# Varying a nanobody against a bacterial DUF4125 protein

The target, a bacterial DUF4125 domain-containing protein: MSFANEDIIEKILARELKMFLSVPSIRKSSCQDYPESFKLHRKAQFSCWSRDTLESYLCDLEKAEENGINLMTHKYARMDNLIPPLSSNPLIDTIARYHCAWQRSMIKKYPGIMSGGRPLSSAEDSAFLTSFETYLRGELETYSDATLELLNKDILAKNAQGINMAEELYTFLVKDMGYDSLDEAEQASSKTRR

The starting nanobody, numbered sequentially rather than by an antibody scheme: EVQLLESGGGEVQPGGSLRLSCAASGFAFLYSFMHWYRQAPGKQREWVSTISPRSSTNYAESVKGRFTISRDNAKNTLYLQMSSLRAEDTAVYYCARWPLGSGGADVWGQGTLVTVKP

Backbone model:
């Protein structure tokens, strides 16, 4: 993780956590989980983003706060299809397709690790299960047009370099768990499977 | 398929103890943040405790010092040891997993009822 971005990531995490803890618990897909788990997963995602994208997203959070809008409430309401779509920006589809393709590649390569994640497709959604695709689209709908453009630029740059952003994220997570690599973590899961 | 099955609930007198279990199947338990929640009649579901994949633990202030969360990765089982139980601890207790790589719980157990008699 870059030290150059740690300052802005911590600002983002603080604002997101405040919003997250304020989400009404009556919604089945919204949870007031303990901050450590929330912060780890969000930090892993933000560690993959350029500073430009991070700055734009921090601005989105600040603007939402000024207007009395809780973006986490909106995200979870969209995940449950409780409100109409928040954005029609076509970059949402583009970004989702890249991330789903990357996630699919991870599921094939690391089935043990990825069994701990959400199932991939919105076709698997139910009253008690939210897919990776549905979670991602709900979040992307809360981003400003500027943030979507910058995130798309990050994605295109990573793709041009042959970098799978999901692989970066899961590498961060397994290292936090004490594994040296995805291969080591995958091997460990085979010992506890079934 | 991913499943979480709670057990160990029952009736207990104030000051008593119970141990709840949550049997997990269908996923790599050792990578998951695992959580306990509870919901008292007529109230919103509230977070109780969390244990990380590395067994780091955290608790809601209302249960700190009385409840202990633990996990057995070899058995794919989550535990909540409850002691010094009070009437306000009466609730249905749920285990939940927070999936790796994204925020928010995606799988919940059916719950187990804990009743602390007056």
């Amino acid at each position: 993780m870059s030290f150059a971005n740690e300052d802005i990531i911590e600002k983002i995490l603080a604002r997101e956590l405040k919003m997250f803890l304020s989400v009404p618990s009556i919604r089945k897909s919204s949870c007031q989980d303990y901050p450590e788990s929330f912060k780890l997963h969000r930090k892993a995602q933000f560690s993959c983003w350029s500073r430009d994208t991070l700055e734009s997203y921090l601005c989105d959070l600040e603007k939402a706060e000024e207007n009395g809008i809780n973006l986490m409430t909106h995200k979870y309401a969209r995940m449950d299809n409780l409100i109409p779509p928040l954005s029609s920006n076509p970059l949402i589809d583009t970004i989702a397709r890249y991330h789903c393709a990357w996630q699919r590649s991870m599921i094939k390569k690391y089935p043990g690790i990825m069994s701990g994640g959400r199932p991939l497709s919105s076709a698997e959604d139910s009253a008690f299960l939210t897919s990776f695709e549905t979670y991602l689209r709900g979040e992307l709908e809360t981003y400003s047009d500027a943030t979507l453009e910058l995130l798309n630029k990050d994605i295109l740059a990573k793709n041009a370099q042959g970098i799978n952003m999901a692989e970066e994220l899961y590498t961060f997570l397994v290292k936090d768990m004490g594994y040296d690599s995805l291969d080591e973590a995958e091997q460990a899961s085979s010992k506890t499977r079934r | 398929e991913v499943q979480l099955l709670e057990s160990g609930g029952g009736e207990v007198q104030p000051g008593g103890s119970l141990r709840l279990s949550c049997a997990a199947s269908g996923f790599a338990f050792l990578y998951s943040f695992m959580h306990w929640y509870r919901q008292a009649p007529g109230k919103q579901r509230e977070w109780v405790s969390t244990i990380s994949p590395r067994s780091s633990t955290n608790y809601a202030e209302s249960v700190k010092g009385r409840f202990t969360i633990s996990r057995d990765n070899a058995k794919n089982t989550l535990y909540l040891q409850m002691s010094s139980l009070r009437a306000e601890d009466t609730a249905v207790y749920y285990c939940a997993r927070w999936p790796l790589g994204s925020g928010g719980a995606d799988v919940w157990g059916q719950g187990t009822l804990v009743t602390v008699k007056p």

Every structure and outcome here reflects a computer prediction of the interface, not a laboratory measurement.

## L100V

Changing the binder's CDR3 with L100V gave a design predicted to bind worse than the start. Valine is still hydrophobic, but it is shorter than leucine and branches closer to the backbone. Neither design could be placed reliably on the target, so there were no trustworthy contacts to explain the drop.

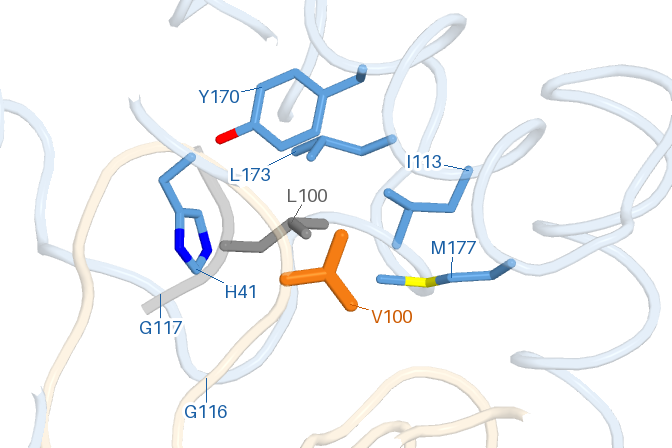
L100V with target residues H41, Y170 and L173, showing the old side chain in gray, the new one in orange and the target's residues in blue. Throughout, dashed lines are the polar contacts of just the one model drawn; the text goes by what most predictions agree on, which may be fewer bonds.

## P53Q and R54H

With P53Q and R54H in CDR2, the nanobody was predicted to bind worse than the start. A rigid proline became a flexible glutamine, and a positive arginine became a shorter, mostly neutral histidine. The pose was uncertain, and neither change could be singled out.

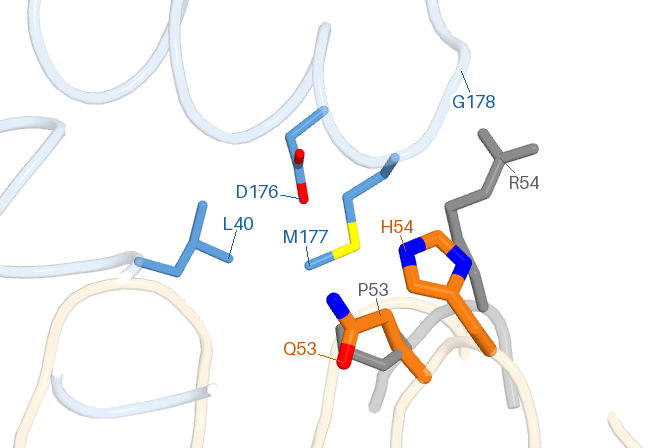
P53Q and R54H with target residues D176, M177 and G178.

## Y31T and S56R

Pairing Y31T in CDR1 with S56R in CDR2 made predicted binding worse than at the start. The first traded an aromatic ring for a small polar side chain, while the second added length and positive charge. What either touched remained unresolved.

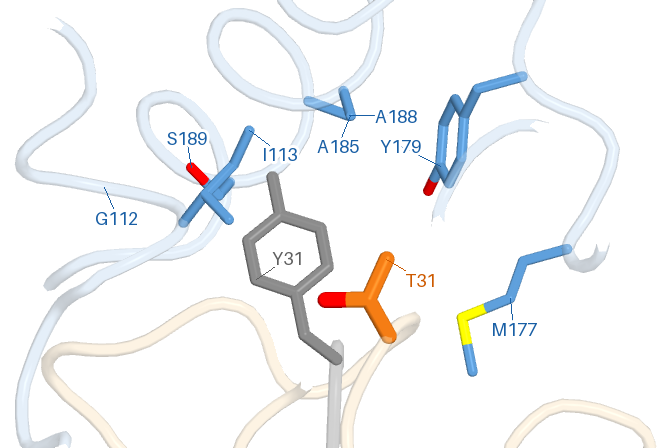
Y31T with target residues I113, M177 and Y179.

## L30Y and R54Y

L30Y and R54Y put tyrosines into CDR1 and CDR2, and the design was predicted to bind worse than the start. Broad rings replaced an aliphatic side chain and a charged one, but the added aromatic surface brought no dependable pose.

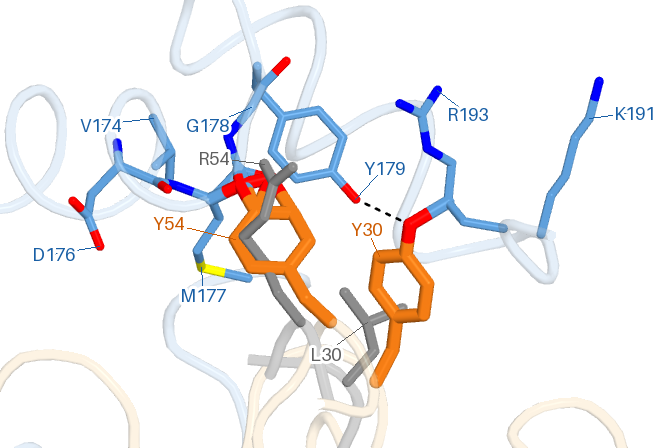
L30Y and R54Y alongside the target's D176, M177, Y179 and K191.

## P99G and G104M

A design carrying P99G and G104M in CDR3 was predicted to bind worse than the start. Glycine allows far more backbone shapes than proline or methionine, so these changes probably shifted where the loop could bend. Their effect on contacts was unclear.

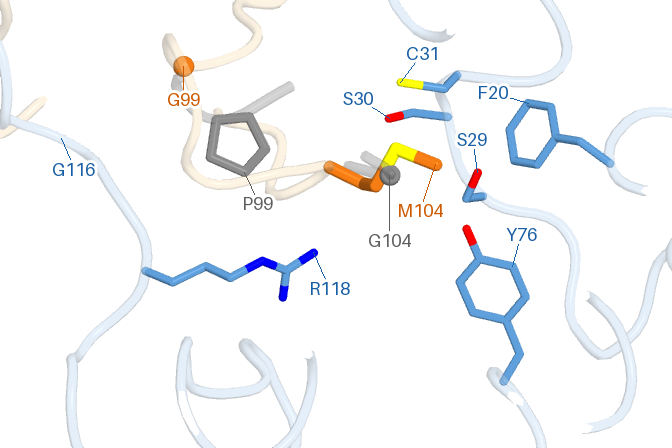
P99G and G104M with target residues F20, C31, G116 and R118.

## S32R

S32R, in CDR1, worsened predicted binding relative to the start. A small hydroxyl side chain gave way to a long, positive one. The binder's placement was doubtful both before and after, leaving the cause open.

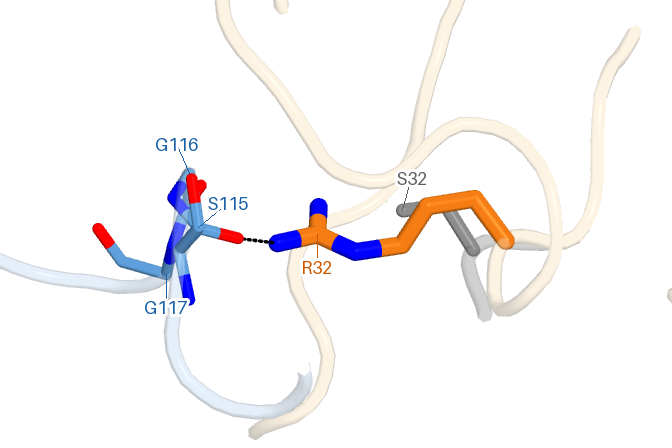
S32R with the target's S115, G116 and G117.

## G101N and V107A

Together, the CDR3 changes G101N and V107A yielded a nanobody predicted to bind worse than the start. Asparagine added a polar group where there had been no side chain, and alanine trimmed hydrophobic bulk. No reliable interface emerged to show which mattered.

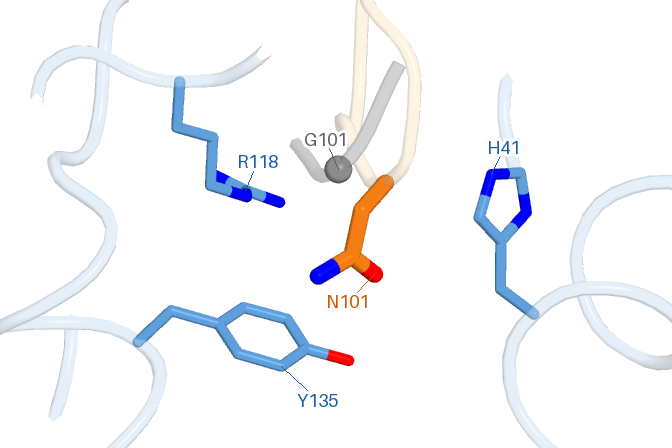
G101N with target residues H41, R118 and Y135, the old binder laid onto the new pose.

## P99D and G104Q

After P99D and G104Q in CDR3, binding was predicted to be worse than at the start, with the pose still unsettled. These polar replacements fell short as glycine and methionine had. The loop may prefer its proline, its glycine or both, but the paired changes could not separate those possibilities.

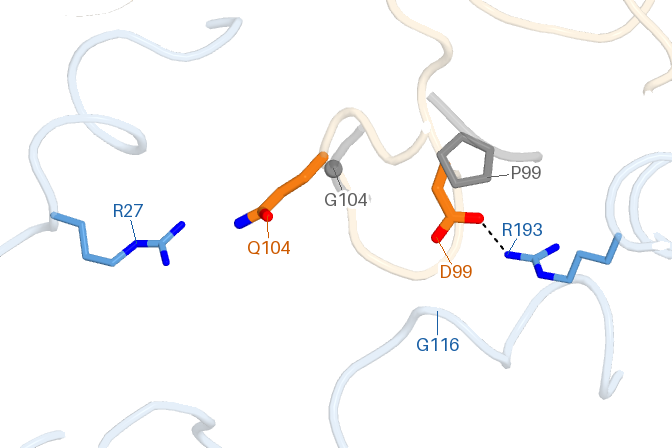
P99D and G104Q with target residues R27, G116 and R193, the old binder superimposed on the new pose.

## T50V and P53D

The CDR2 design with T50V and P53D was predicted to bind worse than the start. Valine kept threonine's shape without its hydroxyl, while aspartate replaced proline's ring with a negative charge. The modelled complex was too uncertain to tie either to the loss.

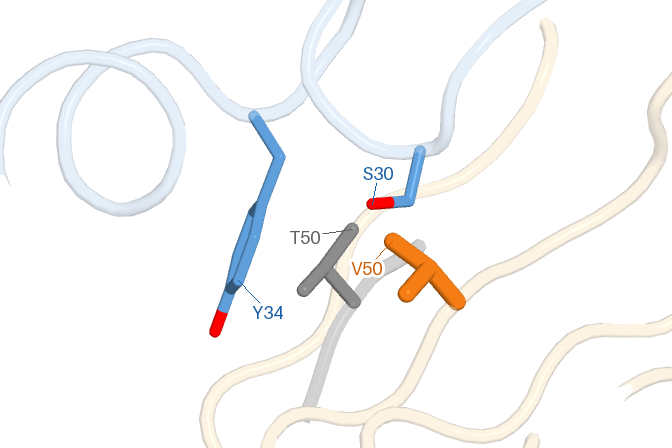
T50V with target residues S30 and Y34.

## W98F and G104F

W98F and G104F placed phenylalanines in CDR3, and predicted binding came out worse than the start's. One change shrank an aromatic side chain and removed its hydrogen-bond donor, and the other added a ring at a flexible position. Neither ring had a well-defined place on the target.

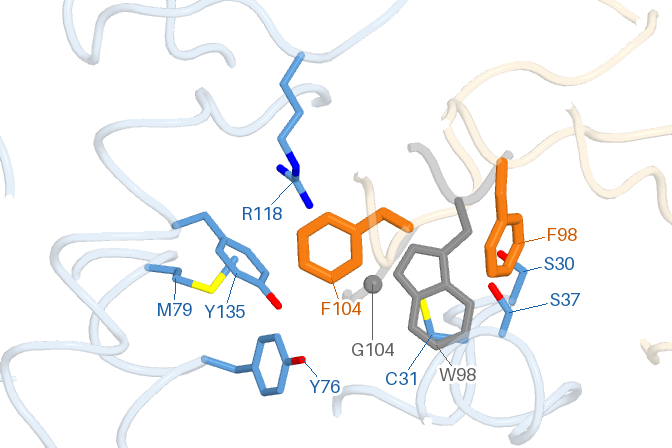
W98F and G104F with the target's C31, S37, Y76 and Y135.

## N58T and P99S

Combining N58T in CDR2 with P99S in CDR3 produced a design predicted to bind worse than the start, with no clear pose. Both changes introduced small hydroxyl side chains. Each design lacking the binder's P99 had now fallen short, though always with a second change present.

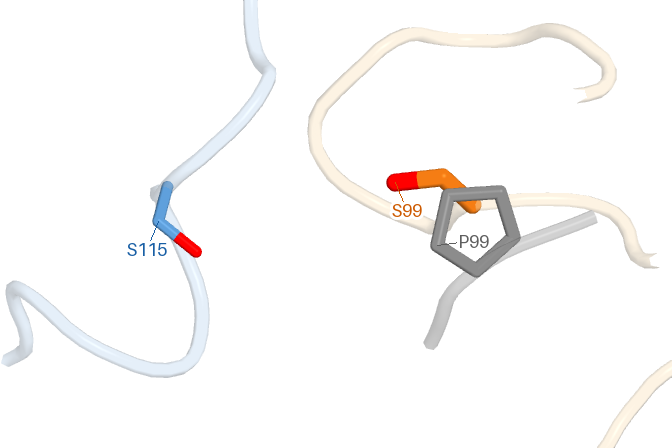
P99S with target residue S115, the old binder overlaid on the new pose.

## R54T

With R54T alone in CDR2, the nanobody was predicted to bind worse than the start. Histidine and tyrosine at this position had also appeared in poorer designs. Arginine's reach or charge may therefore have been useful, although no reliable contacts supported that inference.

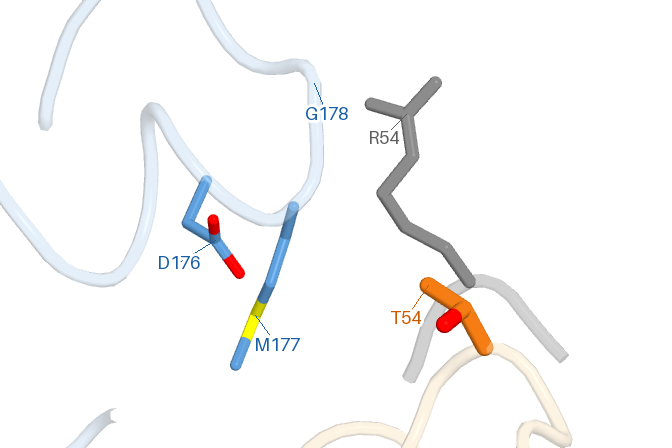
R54T with target residues D176, M177 and G178.

## D106F

D106F, late in CDR3, led to worse predicted binding, leaving the start as the best design so far. A small acidic side chain became a large hydrophobic one. Without a settled pose, the cost of losing the charge could not be distinguished from that of adding the ring.

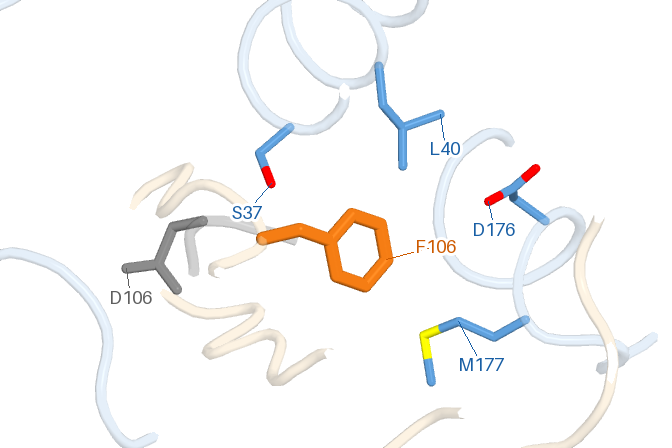
D106F with target residues S37, L40, D176 and M177, the old binder laid onto the new pose.

## Y31L

The CDR1 change Y31L gave a design predicted to bind better than the start, and it became the best design so far. Whereas the tyrosine version had no reliable placement, the binder's L31 nestled against the target's I113, M177 and Y179.

Those side chains offer a largely hydrophobic surface, which leucine plausibly fitted better than the larger, hydroxyl-tipped tyrosine. Simply being smaller may not be enough: the more polar threonine had not helped, although that design also carried S56R.

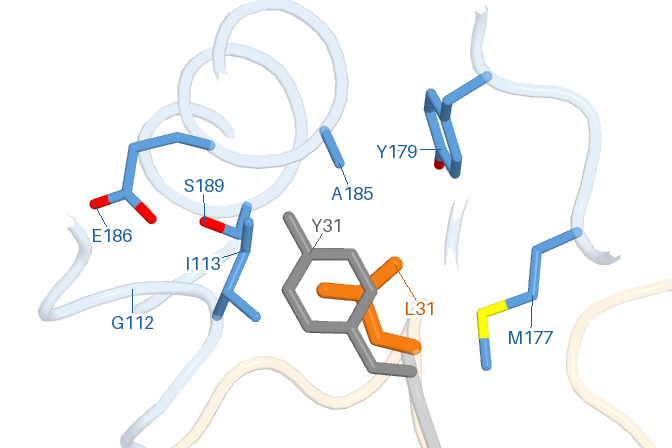
Y31L with target residues I113, M177 and Y179.

## S32R on the Y31L background

When S32R was added to the Y31L design, the nanobody was predicted to bind far worse. The binder's S32 had made no consistent contact with the target, yet with arginine there the complex lost its well-defined pose. No lost serine contact could account for so large a drop, and the Y31L design remained the best so far.

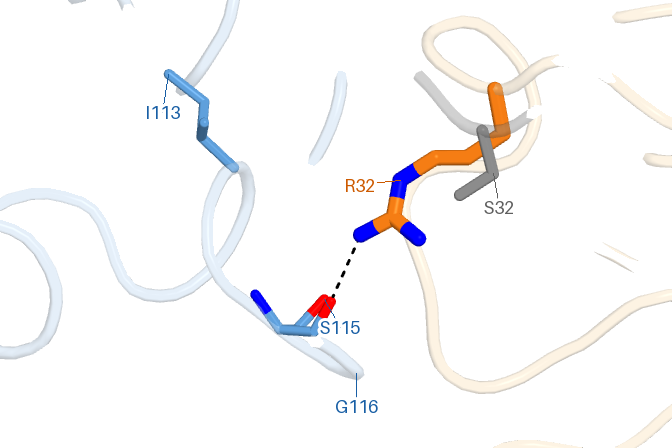
S32R with target residues I113, S115 and G116.

## N58Y

With N58Y in CDR2, the nanobody was predicted to bind about as well as the Y31L design. The binder's N58 had rested against the target's Y34, whereas Y58 lay against the target's E36.

Elsewhere, the binder's F33 and T50 lost their packing with target Y34, and its R54 lost a hydrogen bond to the backbone of target M177. The larger ring seems to have traded contacts without a net gain, and the change was not carried forward.

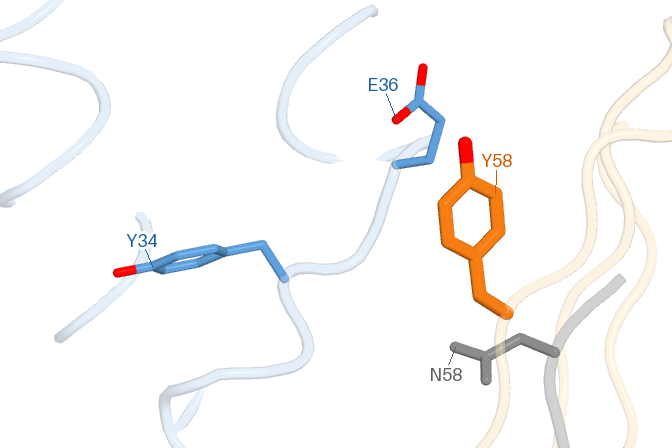
N58Y with the target's Y34 and E36.

## G103D

Adding the CDR3 change G103D to the Y31L design gave a nanobody predicted to bind better, making it the best design so far. Glycine had offered only a backbone hydrogen bond to the target's R118. Aspartate kept that bond, formed salt bridges with target R42 and K75, hydrogen-bonded to Y76 and Y135, and packed against F38 and Y135.

Positive side chains and tyrosine hydroxyls are natural partners for a carboxylate. These gains apparently outweighed both the nearby negative charge of target E139 and the loss of the hydrogen bond from binder R54 to the backbone of target M177.

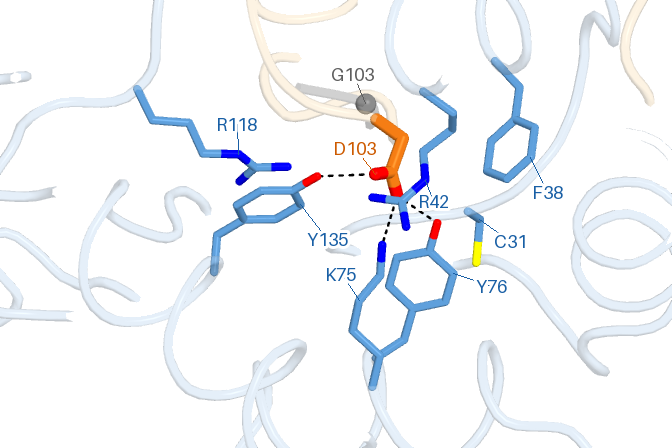
G103D with target residues F38, R42, K75, Y76, R118 and Y135.

## S32R and A105T

S32R in CDR1 and A105T in CDR3 were added to the design carrying Y31L and G103D, and the result was predicted to bind better. Both were kept. Where serine had lacked a steady partner, the binder's R32 grazed the target's S115, G116 and G117. The binder's A105 had brushed target S29 and C31, and T105 made similarly faint contact with S29 and D33.

More changed elsewhere. Binder V2 gained packing against target G116, and binder W98 gained a hydrogen bond to target H41. The hydrogen bond from binder R97 moved from the backbone of target S115 to that of G116. Meanwhile, binder A28 lost its backbone hydrogen bond to target S115, and binder P99 lost its packing against target G117.

The benefit may have come from this rearrangement more than from the new side chains' own contacts. Neither change can take the credit alone. Because S32R by itself had twice worsened predicted binding, its effect probably depended on A105T, G103D or both.

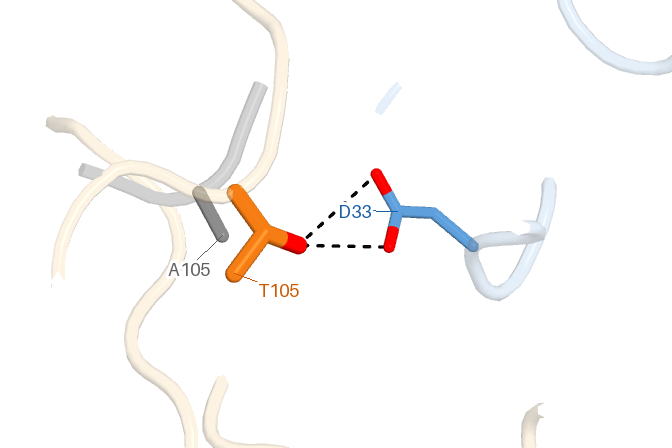
A105T with target residue D33.

## The best design overall

The best design carried Y31L, S32R, G103D and A105T. It was predicted to bind far better than the start, with a confidently modelled interface.

Its sequence: EVQLLESGGGEVQPGGSLRLSCAASGFAFLLRFMHWYRQAPGKQREWVSTISPRSSTNYAESVKGRFTISRDNAKNTLYLQMSSLRAEDTAVYYCARWPLGSDGTDVWGQGTLVTVKP

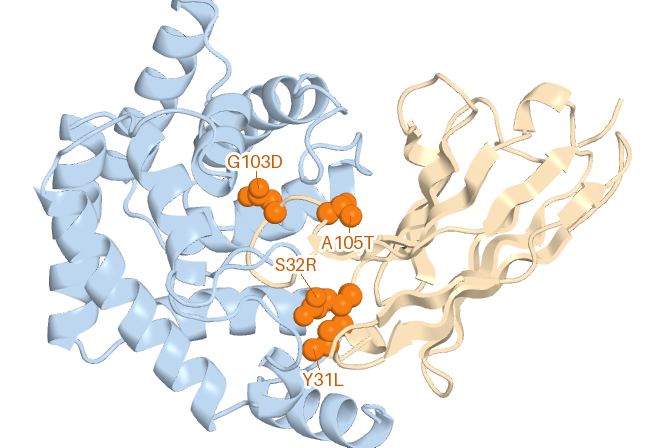
The whole final complex, with the target in pale blue, the binder in pale orange and the side chains that differ from the start as orange spheres.

## What this target wants from a binder

The predictions most clearly favored a medium-sized hydrophobic side chain at binder position 31 and an acidic one at 103. Leucine suited the target's I113, M177 and Y179, while aspartate suited the site formed by its R42, K75, Y76 and Y135. Each improved predicted binding as a single change.

CDR3 carried much of the remaining modelled interface. The binder's large aromatic W98 lay against target F20, S37, F38 and H41, and its aliphatic L100 met target Y170 and L173. The backbone of binder P99 hydrogen-bonded to target H41, and the small, polar S102 bonded to target R118.

Outside that loop, the binder's aromatic F33 covered target Y34, E36, S37, L40 and H41, while binder W47, T50 and N58 also gathered around Y34. Binder P53 and R54 leaned on target M177, with R54 hydrogen-bonding to the backbone of target D176. The framework took part too, with Y37 and Q44 hydrogen-bonding to target D33 and S25, respectively. Most of these roles were never tested by a single change.

The predictions argued against shortening binder L100 to valine, replacing R54 with threonine or putting phenylalanine at 106. Paired changes that removed W98, P99 or G104 also fared worse, though all these comparisons came from uncertain poses. Tyrosine at 58 offered no net gain, and arginine at 32 appeared in a favored design only alongside L31, D103 and T105.